A minibinder against a DUF1064 domain-containing protein

The target is a DUF1064 domain-containing protein, shown here in what may be only one of its domains: MKKELKILNVSDEALHTYKNDVKRNYDIDEDQARRKLTRNVMLVKEFKPRGIKRGLFSKTYSYGNLKITIRHGTVIRIENVKGDPEPWDFPKKRYIELNKLLGIKDCKFSSKSYYRHFKSKNKI

The starting binder is a helical protein of 63 residues: SEETEEKIAAVQMVMDSQMSSAELLEALGDLTPEQFDLFLAGNLSGEEREFQRVEYKKAKALQ

Folding the sequences together gives this model.
């Protein structure tokens, strides 16, 4: 049975933190932020489940130094902890697959996009 | 190619959290110039591209 992807909700507070504390996300819209957070949580669940910390009404997922706290399908807190993380790695094929499945735009690779970008730069 | 996509993904994963400069430089250094150009083409603002160009030069200088 195929499991359908359920995209997380995100609180305004968590969204603000995510945009400010992860430089790549500076200009990210809410829809893309929700998709990226869903990807990150899925990767932690699939490959690092022992690192999931359970609170009374919430769970905290560790995606490297990015701590994602979820209550009832909503990301309610984001913390991007400074310092060197413990070694962490997720399978690159699964990361790429999830980016495609979730429609994450700034992680997509396309030879067509590359061709247009490269051609544009060279003409100017 | 699949190898190119995976190497670019390695850089993208580093950028998804608060990673050390050493980790970013290691991931960037694994890219050929062509792979780096593909990385730049797919997902960055002009300010981010310039930052990554500086970091890529640093990464290659360390090799």
């Amino acid at each position: 049975m195929k499991k359908e992807l359920k995209i997380l909700n995100v609180s305004d507070e968590a969204l603000h933190t995510y945009k400010n504390d992860v430089k790549r996300n500076y200009d990210i819209d809410e829809d893309q932020a929700r998709r990226k957070l869903t990807r990150n949580v899925m990767l932690v669940k699939e490959f690092k489940p022992r690192g999931i910390k359970r609170g009374l009404f919430s769970k905290t997922y560790s995606y490297g130094n990015l701590k994602i706290t979820i209550r009832h399908g909503t990301v309610i807190r984001i913390e991007n902890v400074k310092g060197d993380p413990e070694p962490w790695d997720f399978p690159k094929k699964r990361y790429i697959e999830l980016n495609k499945l979730l429609g994450i735009k700034d992680c997509k690779f396309s030879s067509k996009s590359y061709y247009r970008h490269f051609k544009s730069k060279n003409k100017i | 190619s699949e190898e190119t996509e995976e190497k670019i993904a390695a850089v993208q994963m580093v950028m998804d959290s608060q990673m050390s400069s050493a980790e970013l430089l290691e991931a960037l250094g694994d890219l050929t110039p062509e792979q780096f150009d593909l990385f730049l083409a797919g997902n960055l603002s002009g300010e981010e591209r310039e930052f990554q160009r500086v970091e890529y030069k640093k990464a290659k200088a360390l090799q």

The site on the target combines an aromatic patch (Y63, W88, F90 and Y95) with basic side chains (R24, R39, K92 and K93) and a flanking surface around Y114 and H117. The binder lays its first helix across the aromatic and basic residues, and its third helix against the flank. All structures and binding effects described here come from computation, not experiment. Each variant is built on, and compared with, the best design so far, called the template. Mutations are always in the binder.

The first variant combines E2Q, A41I and G42N. In the starting binder, E2 forms a salt bridge with the target's K93, A41 rests on Y114 and H117, and G42 grazes D106. When these mutations are modeled, the complex is destabilized. No reliable pose emerges, so the cause cannot be traced to any one residue, and the starting binder remains the template.

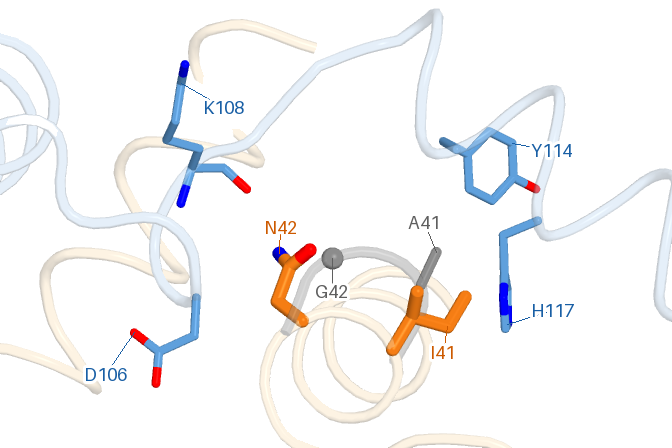
G42N and A41I are overlaid on the template's pose near target D106, K108, Y114 and H117, with old side chains gray, new ones orange and target residues blue. Dashes in these pictures mark polar contacts in a single prediction; the description keeps to bonds found in a majority of the models.

E5S, E6Y and R53Y come next. E5 lies against the target's F109 and E6 against K92 and K93, while R53 has no lasting contact. Predicted binding is severely impaired, and the binder's position becomes uncertain. Removing two acids beside a lysine-rich surface may weaken electrostatic attraction, and the tyrosine at position 6 may be hard to accommodate.

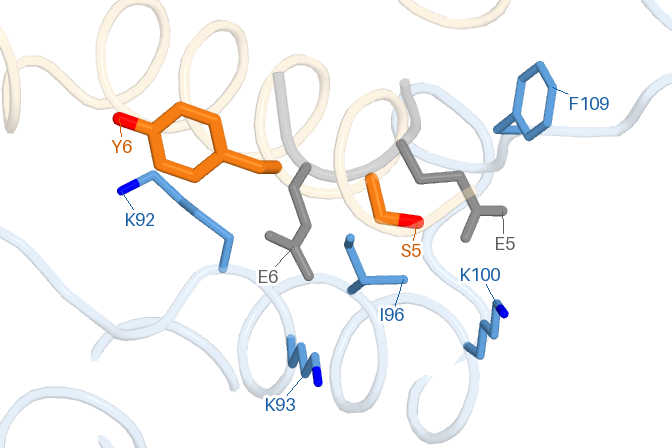
E6Y and E5S are overlaid on the template's pose near target K92, K93, I96 and F109.

E2F and E6L replace the two glutamates that meet the target's K93. Here the computed call is that binding is sharply down. The model finds no convincing arrangement of the pair. Large nonpolar groups are plausibly poor neighbors for lysine ammonium groups, which need water or polar partners.

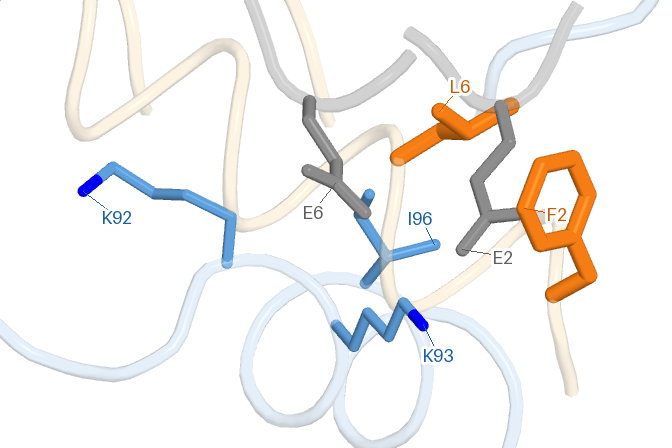
E6L and E2F are overlaid on the template's pose beside target K92, K93 and I96.

Q12I is paired with A41S. Q12 lies against the target's R24, Y95 and C107 and has a backbone hydrogen bond with R24; A41 faces Y114 and H117. Introduced into the binder, the pair gives a badly compromised predicted affinity, with no dependable pose. Branched isoleucine may fit poorly where a flexible amide lay, although the serine could also be responsible.

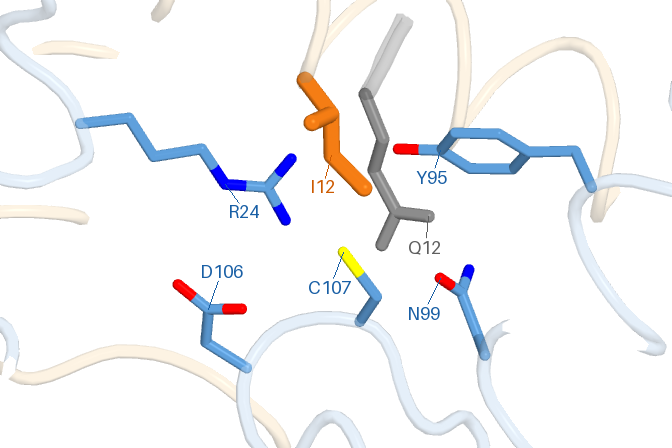
Q12I is overlaid on the template's pose among target R24, Y95, D106 and C107.

L38I and L40F alter the third helix, where L38 touches the target's F109 and Y114 and L40 has no regular partner. In the model, the complex is destabilized. Neither new residue holds a contact, and the binder shifts: S17 gains the target's W88, but E5 leaves F109 and Q12 no longer lies against R24 and C107. The leucine's shape may help seat this helix.

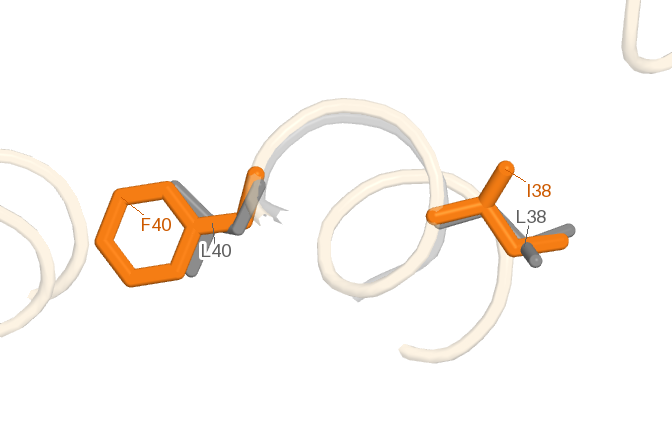
L38I and L40F are shown with the old binder laid onto the new pose and no target residue near enough to draw.

Another variant carries A9L, E23W and G42N. A9 nestles against the target's K92, Y95 and I96, E23 touches P85, and G42 sits at the edge of D106. Binding is expected to be greatly impaired, and no trustworthy pose is found. An alanine with such close neighbors probably leaves little room for leucine, though the other mutations may contribute.

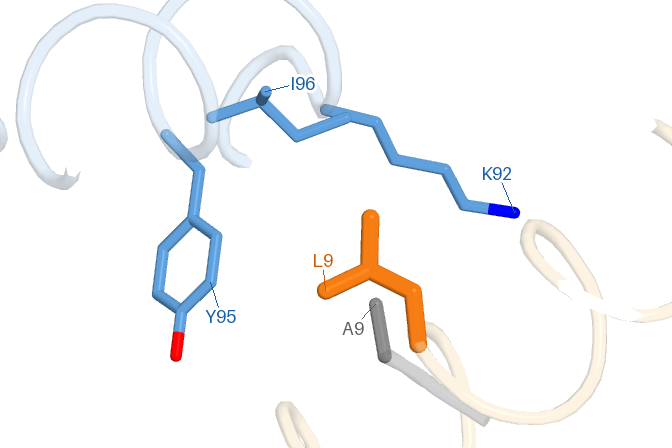
A9L is shown with target K92, Y95 and I96.

A9E and N43D place acids at that same alanine and at a loop residue that touches the target's D106. The prediction for this pair is a steep drop in binding. Without a settled pose, two explanations remain open: glutamate may crowd position 9, and aspartate may repel D106.

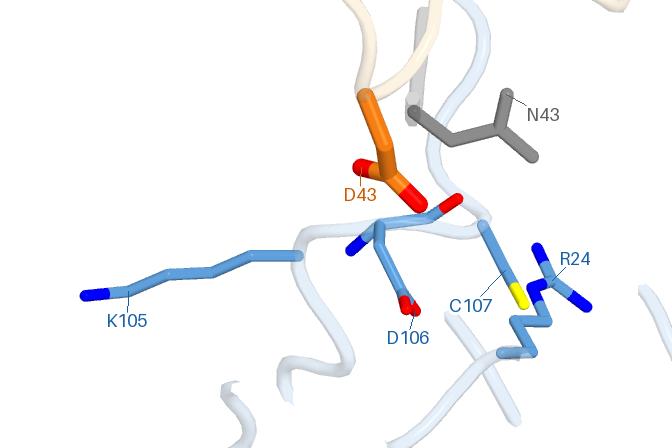
N43D is overlaid on the template's pose near target R24, K105, D106 and C107.

E2P, E5Q and A41R change the residues that meet the target's K93, F109 and the Y114/H117 pair, respectively. Together they give a predicted affinity that is essentially conserved, and the template is kept. P2 makes no lasting contact, Q5 brushes I96, and R41 lies on Y114, while the binder's S17 gains a hydrogen bond to the backbone of N65. The K93 salt bridge thus appears dispensable, and position 41 can accept a long, flexible side chain.

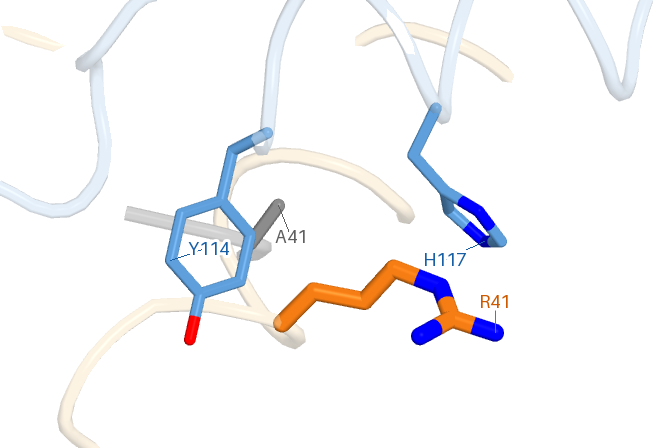
A41R is shown beside target Y114 and H117.

E2K, A9R and N43I alter the partner of the target's K93, the alanine against Y95, and the neighbor of D106. When the three are modeled, the complex is strongly destabilized and has no well-defined geometry. Added positive charge near K92 and K93 is a plausible cause. Position 9 has now been enlarged with nonpolar, acidic and basic side chains, always alongside other mutations, and size is their common feature.

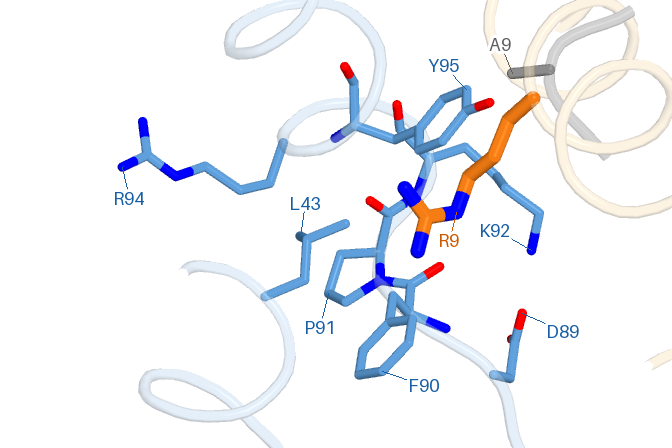
A9R is overlaid on the template's pose near target F90, P91, K92 and Y95.

The next variant joins A10E, F36L and A41S. A10 only skims the target's K92, F36 has no persistent contact, and A41 rests on Y114 and H117. Computed binding is heavily impaired, with the pose unresolved. The original contacts explain little here. A41S is shared with an earlier large loss but is never tested alone, and F36L might disturb the binder's own core.

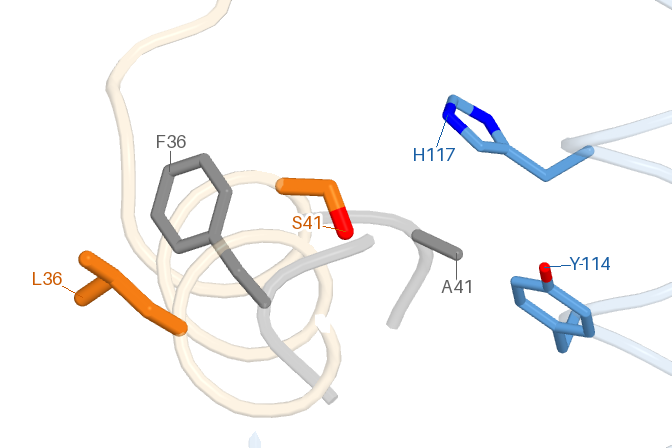
A41S and F36L are overlaid on the template's pose near target Y114 and H117.

Q18E is combined with Q52M. Q18, just past the first helix, has backbone hydrogen bonds with the target's N65 and N80 and touches N80 and K82; Q52 has no steady partner. The model's call is that binding is up, and this variant becomes the template. E18 retains the N80 hydrogen bond and the K82 contact, while M52 remains unengaged. Elsewhere, the binder's E23 gains a hydrogen bond to W88, while Q12 stops packing against R24 and M19 against W88. An acid may suit the neighborhood of K82, but the two mutations are not separated.

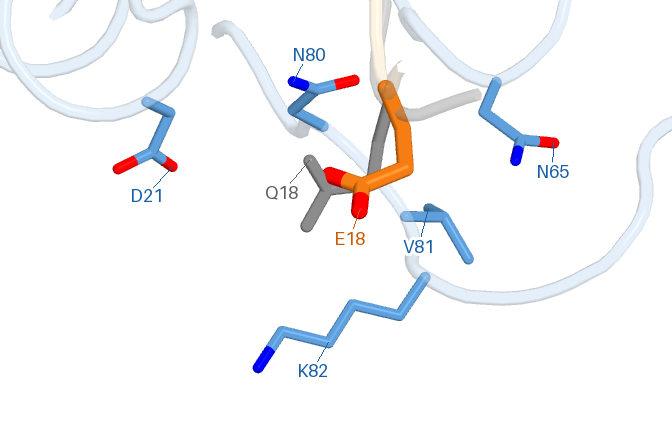
Q18E is shown with target D21, N65, N80 and K82.

E6S and E23P follow. E6 lies along the target's K92 and K93, and E23 touches P85 and hydrogen bonds to W88. Introduced into the template, they leave predicted affinity about the same and are not retained. S6 only brushes K92 and I96, P23 keeps the P85 contact, and the E2 salt bridge disappears. The charge at position 6 therefore seems optional, so the earlier tyrosine and leucine may have been troublesome more for their nonpolar bulk.

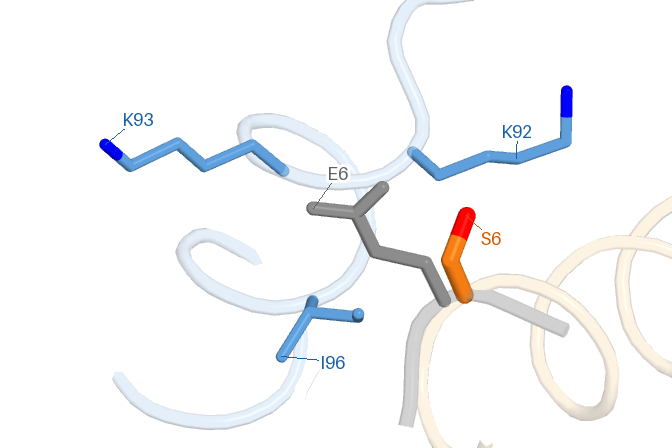
E6S is shown with target K92, K93 and I96.

R49K exchanges one base for another at a fourth-helix position with no consistent target contact. The modeled complex is effectively unaffected, and the arginine stays. Lysine finds no regular partner either, which fits a conservative change outside the main interface.

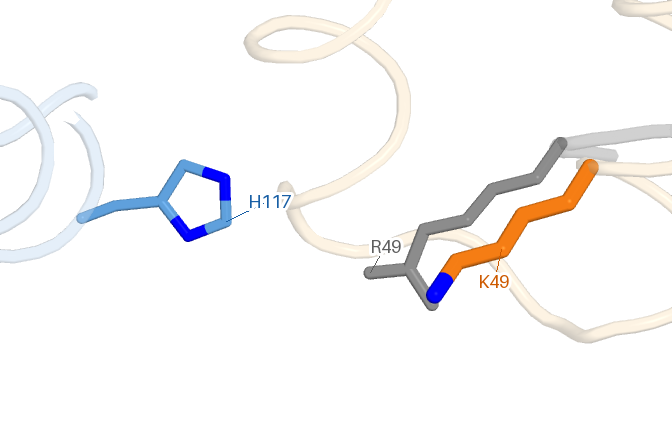
R49K is shown near target H117.

L38K replaces the leucine that, in the current template, rests on the target's Y114. Binding under this mutation is predicted to be impaired. K38 makes no stable contact, and although the binder's E47 picks up a hydrogen bond to S111, Q12 loses C107. Both isoleucine and lysine give up the Y114 contact, suggesting that leucine offers a useful combination of shape and nonpolar surface.

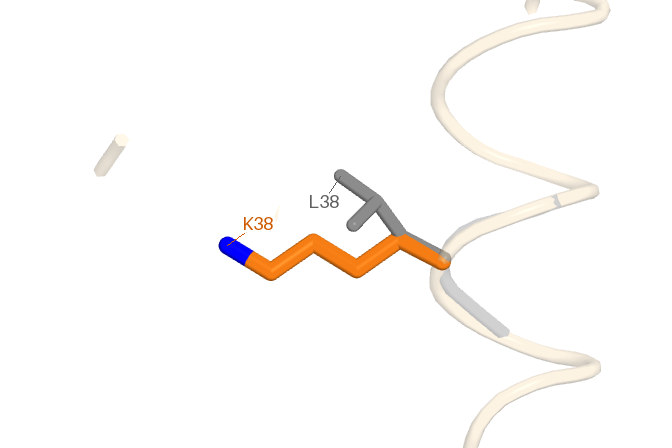
L38K is shown with the old binder laid onto the new pose and no target residue within drawing range.

M19G removes a loop side chain that no longer has a steady target partner. The computed verdict is that binding is roughly flat, so the template is unchanged. The pose nevertheless moves. S17 gains the target's Y63 and W88 and a main-chain hydrogen bond with N65, while D16 stops packing on Y95 and E18 loses N80 and K82. These gains and losses appear to cancel.

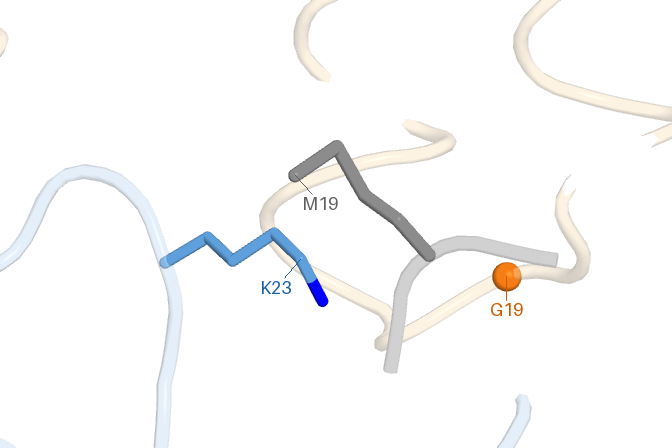
M19G is shown near target K23.

M13F changes a first-helix residue surrounded by the target's W88, F90, K92 and Y95. This single mutation gives a severely compromised predicted affinity, and no credible pose remains. Methionine can bend to follow aromatic surfaces, whereas the rigid phenyl ring probably cannot fit the same space. Hydrophobicity alone does not seem sufficient here.

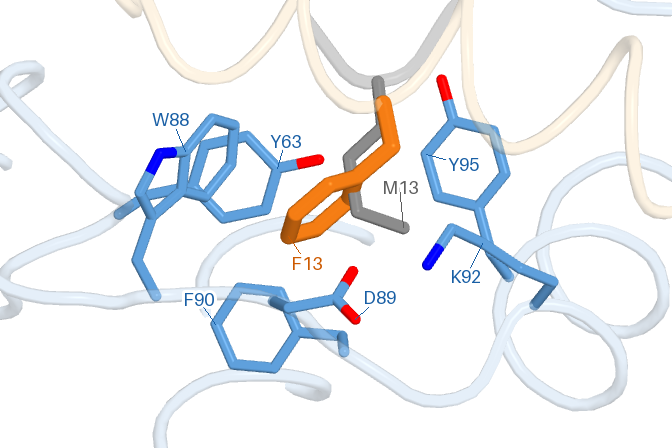
M13F is overlaid on the template's pose among target Y63, W88, F90, K92 and Y95.

M13H and S17Q alter that methionine and the serine one turn along, which first lay against the target's L66. When both are modeled, the complex is greatly destabilized and the binder cannot be placed with confidence. Histidine is another rigid ring, and a polar one, consistent with a need for flexible nonpolar packing at position 13. The glutamine's share is unknown.

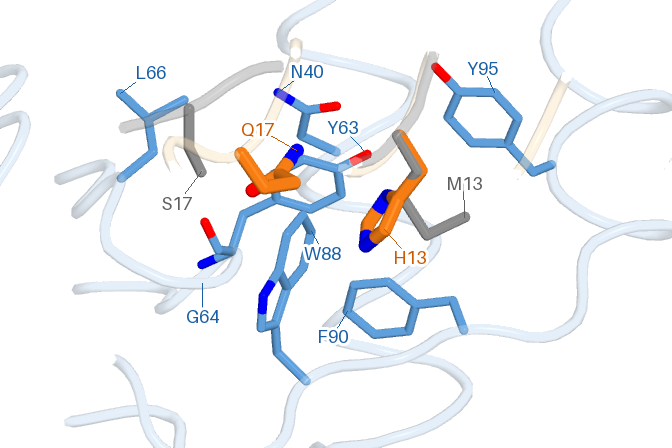
M13H and S17Q are overlaid on the template's pose near target Y63, L66, W88, F90 and Y95.

M19G returns with T32N and E55Q, all at positions without lasting target contacts. Predicted binding is improved, and the variant becomes the template. G19 grazes the target's N65, while N32 and Q55 remain free. The binder shifts, bringing Q12 onto R24, M15 onto K23 and S17 onto Y63, at the cost of D16's packing on Y95 and E18's contacts with N80 and K82. Since M19G alone was neutral, the gain seems to require at least one of its companions, for reasons the contacts do not reveal.

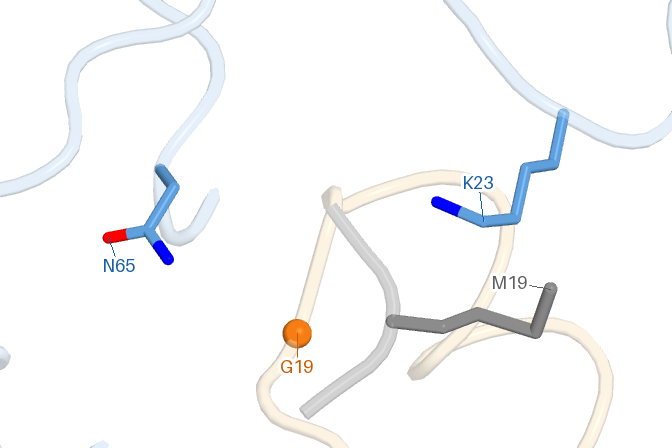
M19G is shown with target K23 and N65.

S17L enlarges the serine that now touches the target's Y63 and forms a main-chain hydrogen bond with N65. The call from the model is that binding is up, and the mutation is kept. L17 preserves that hydrogen bond and lies against Y63, G64, W88 and F90. Leucine likely covers aromatic surface that serine was too small to reach, extending the nonpolar contact made by M13.

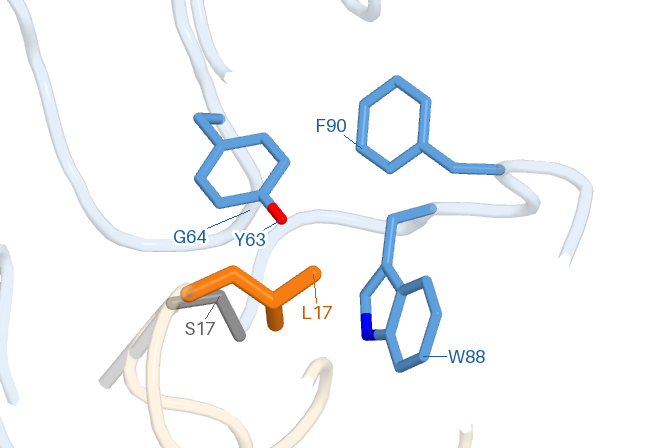
S17L is shown against target Y63, G64, W88 and F90.

The best design overall carries S17L, Q18E, M19G, T32N, Q52M and E55Q. It is predicted to bind far better than the starting binder, with a confidently modeled interface. Its sequence is: SEETEEKIAAVQMVMDLEGSSAELLEALGDLNPEQFDLFLAGNLSGEEREFMRVQYKKAKALQ

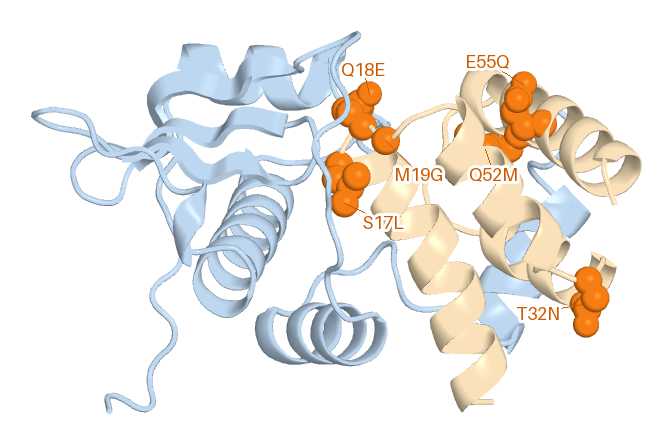
The final complex is shown with the target pale blue, the binder pale orange and side chains that differ from the start as orange spheres.

The predictions favor a binder whose first helix covers the target's aromatic patch with flexible, nonpolar side chains: methionine at 13 against W88, F90 and Y95, and leucine at 17 against Y63, W88 and F90. Alanine at 9 appears to allow a close approach to Y95 and I96, and glutamine at 12 lies along R24 and Y95. Acids complement the surrounding bases. D16, never mutated, forms salt bridges with R24 and R39 and hydrogen bonds with Y63 and Y95, and in the final model E18 pairs with K23 and hydrogen bonds to N80.

The glutamates at 2, 5 and 6 appear more negotiable, and position 41 tolerates arginine as well as alanine against Y114. Leucine remains preferred at 38, although it has no steady contact in the final pose. The models argue most directly against a ring at 13 and lysine at 38. On the weaker evidence of combined mutations, they also disfavor larger residues at 9, bulky nonpolar groups at 2 and 6, isoleucine at 12, serine at 41, and added positive charge facing the target's K92 and K93.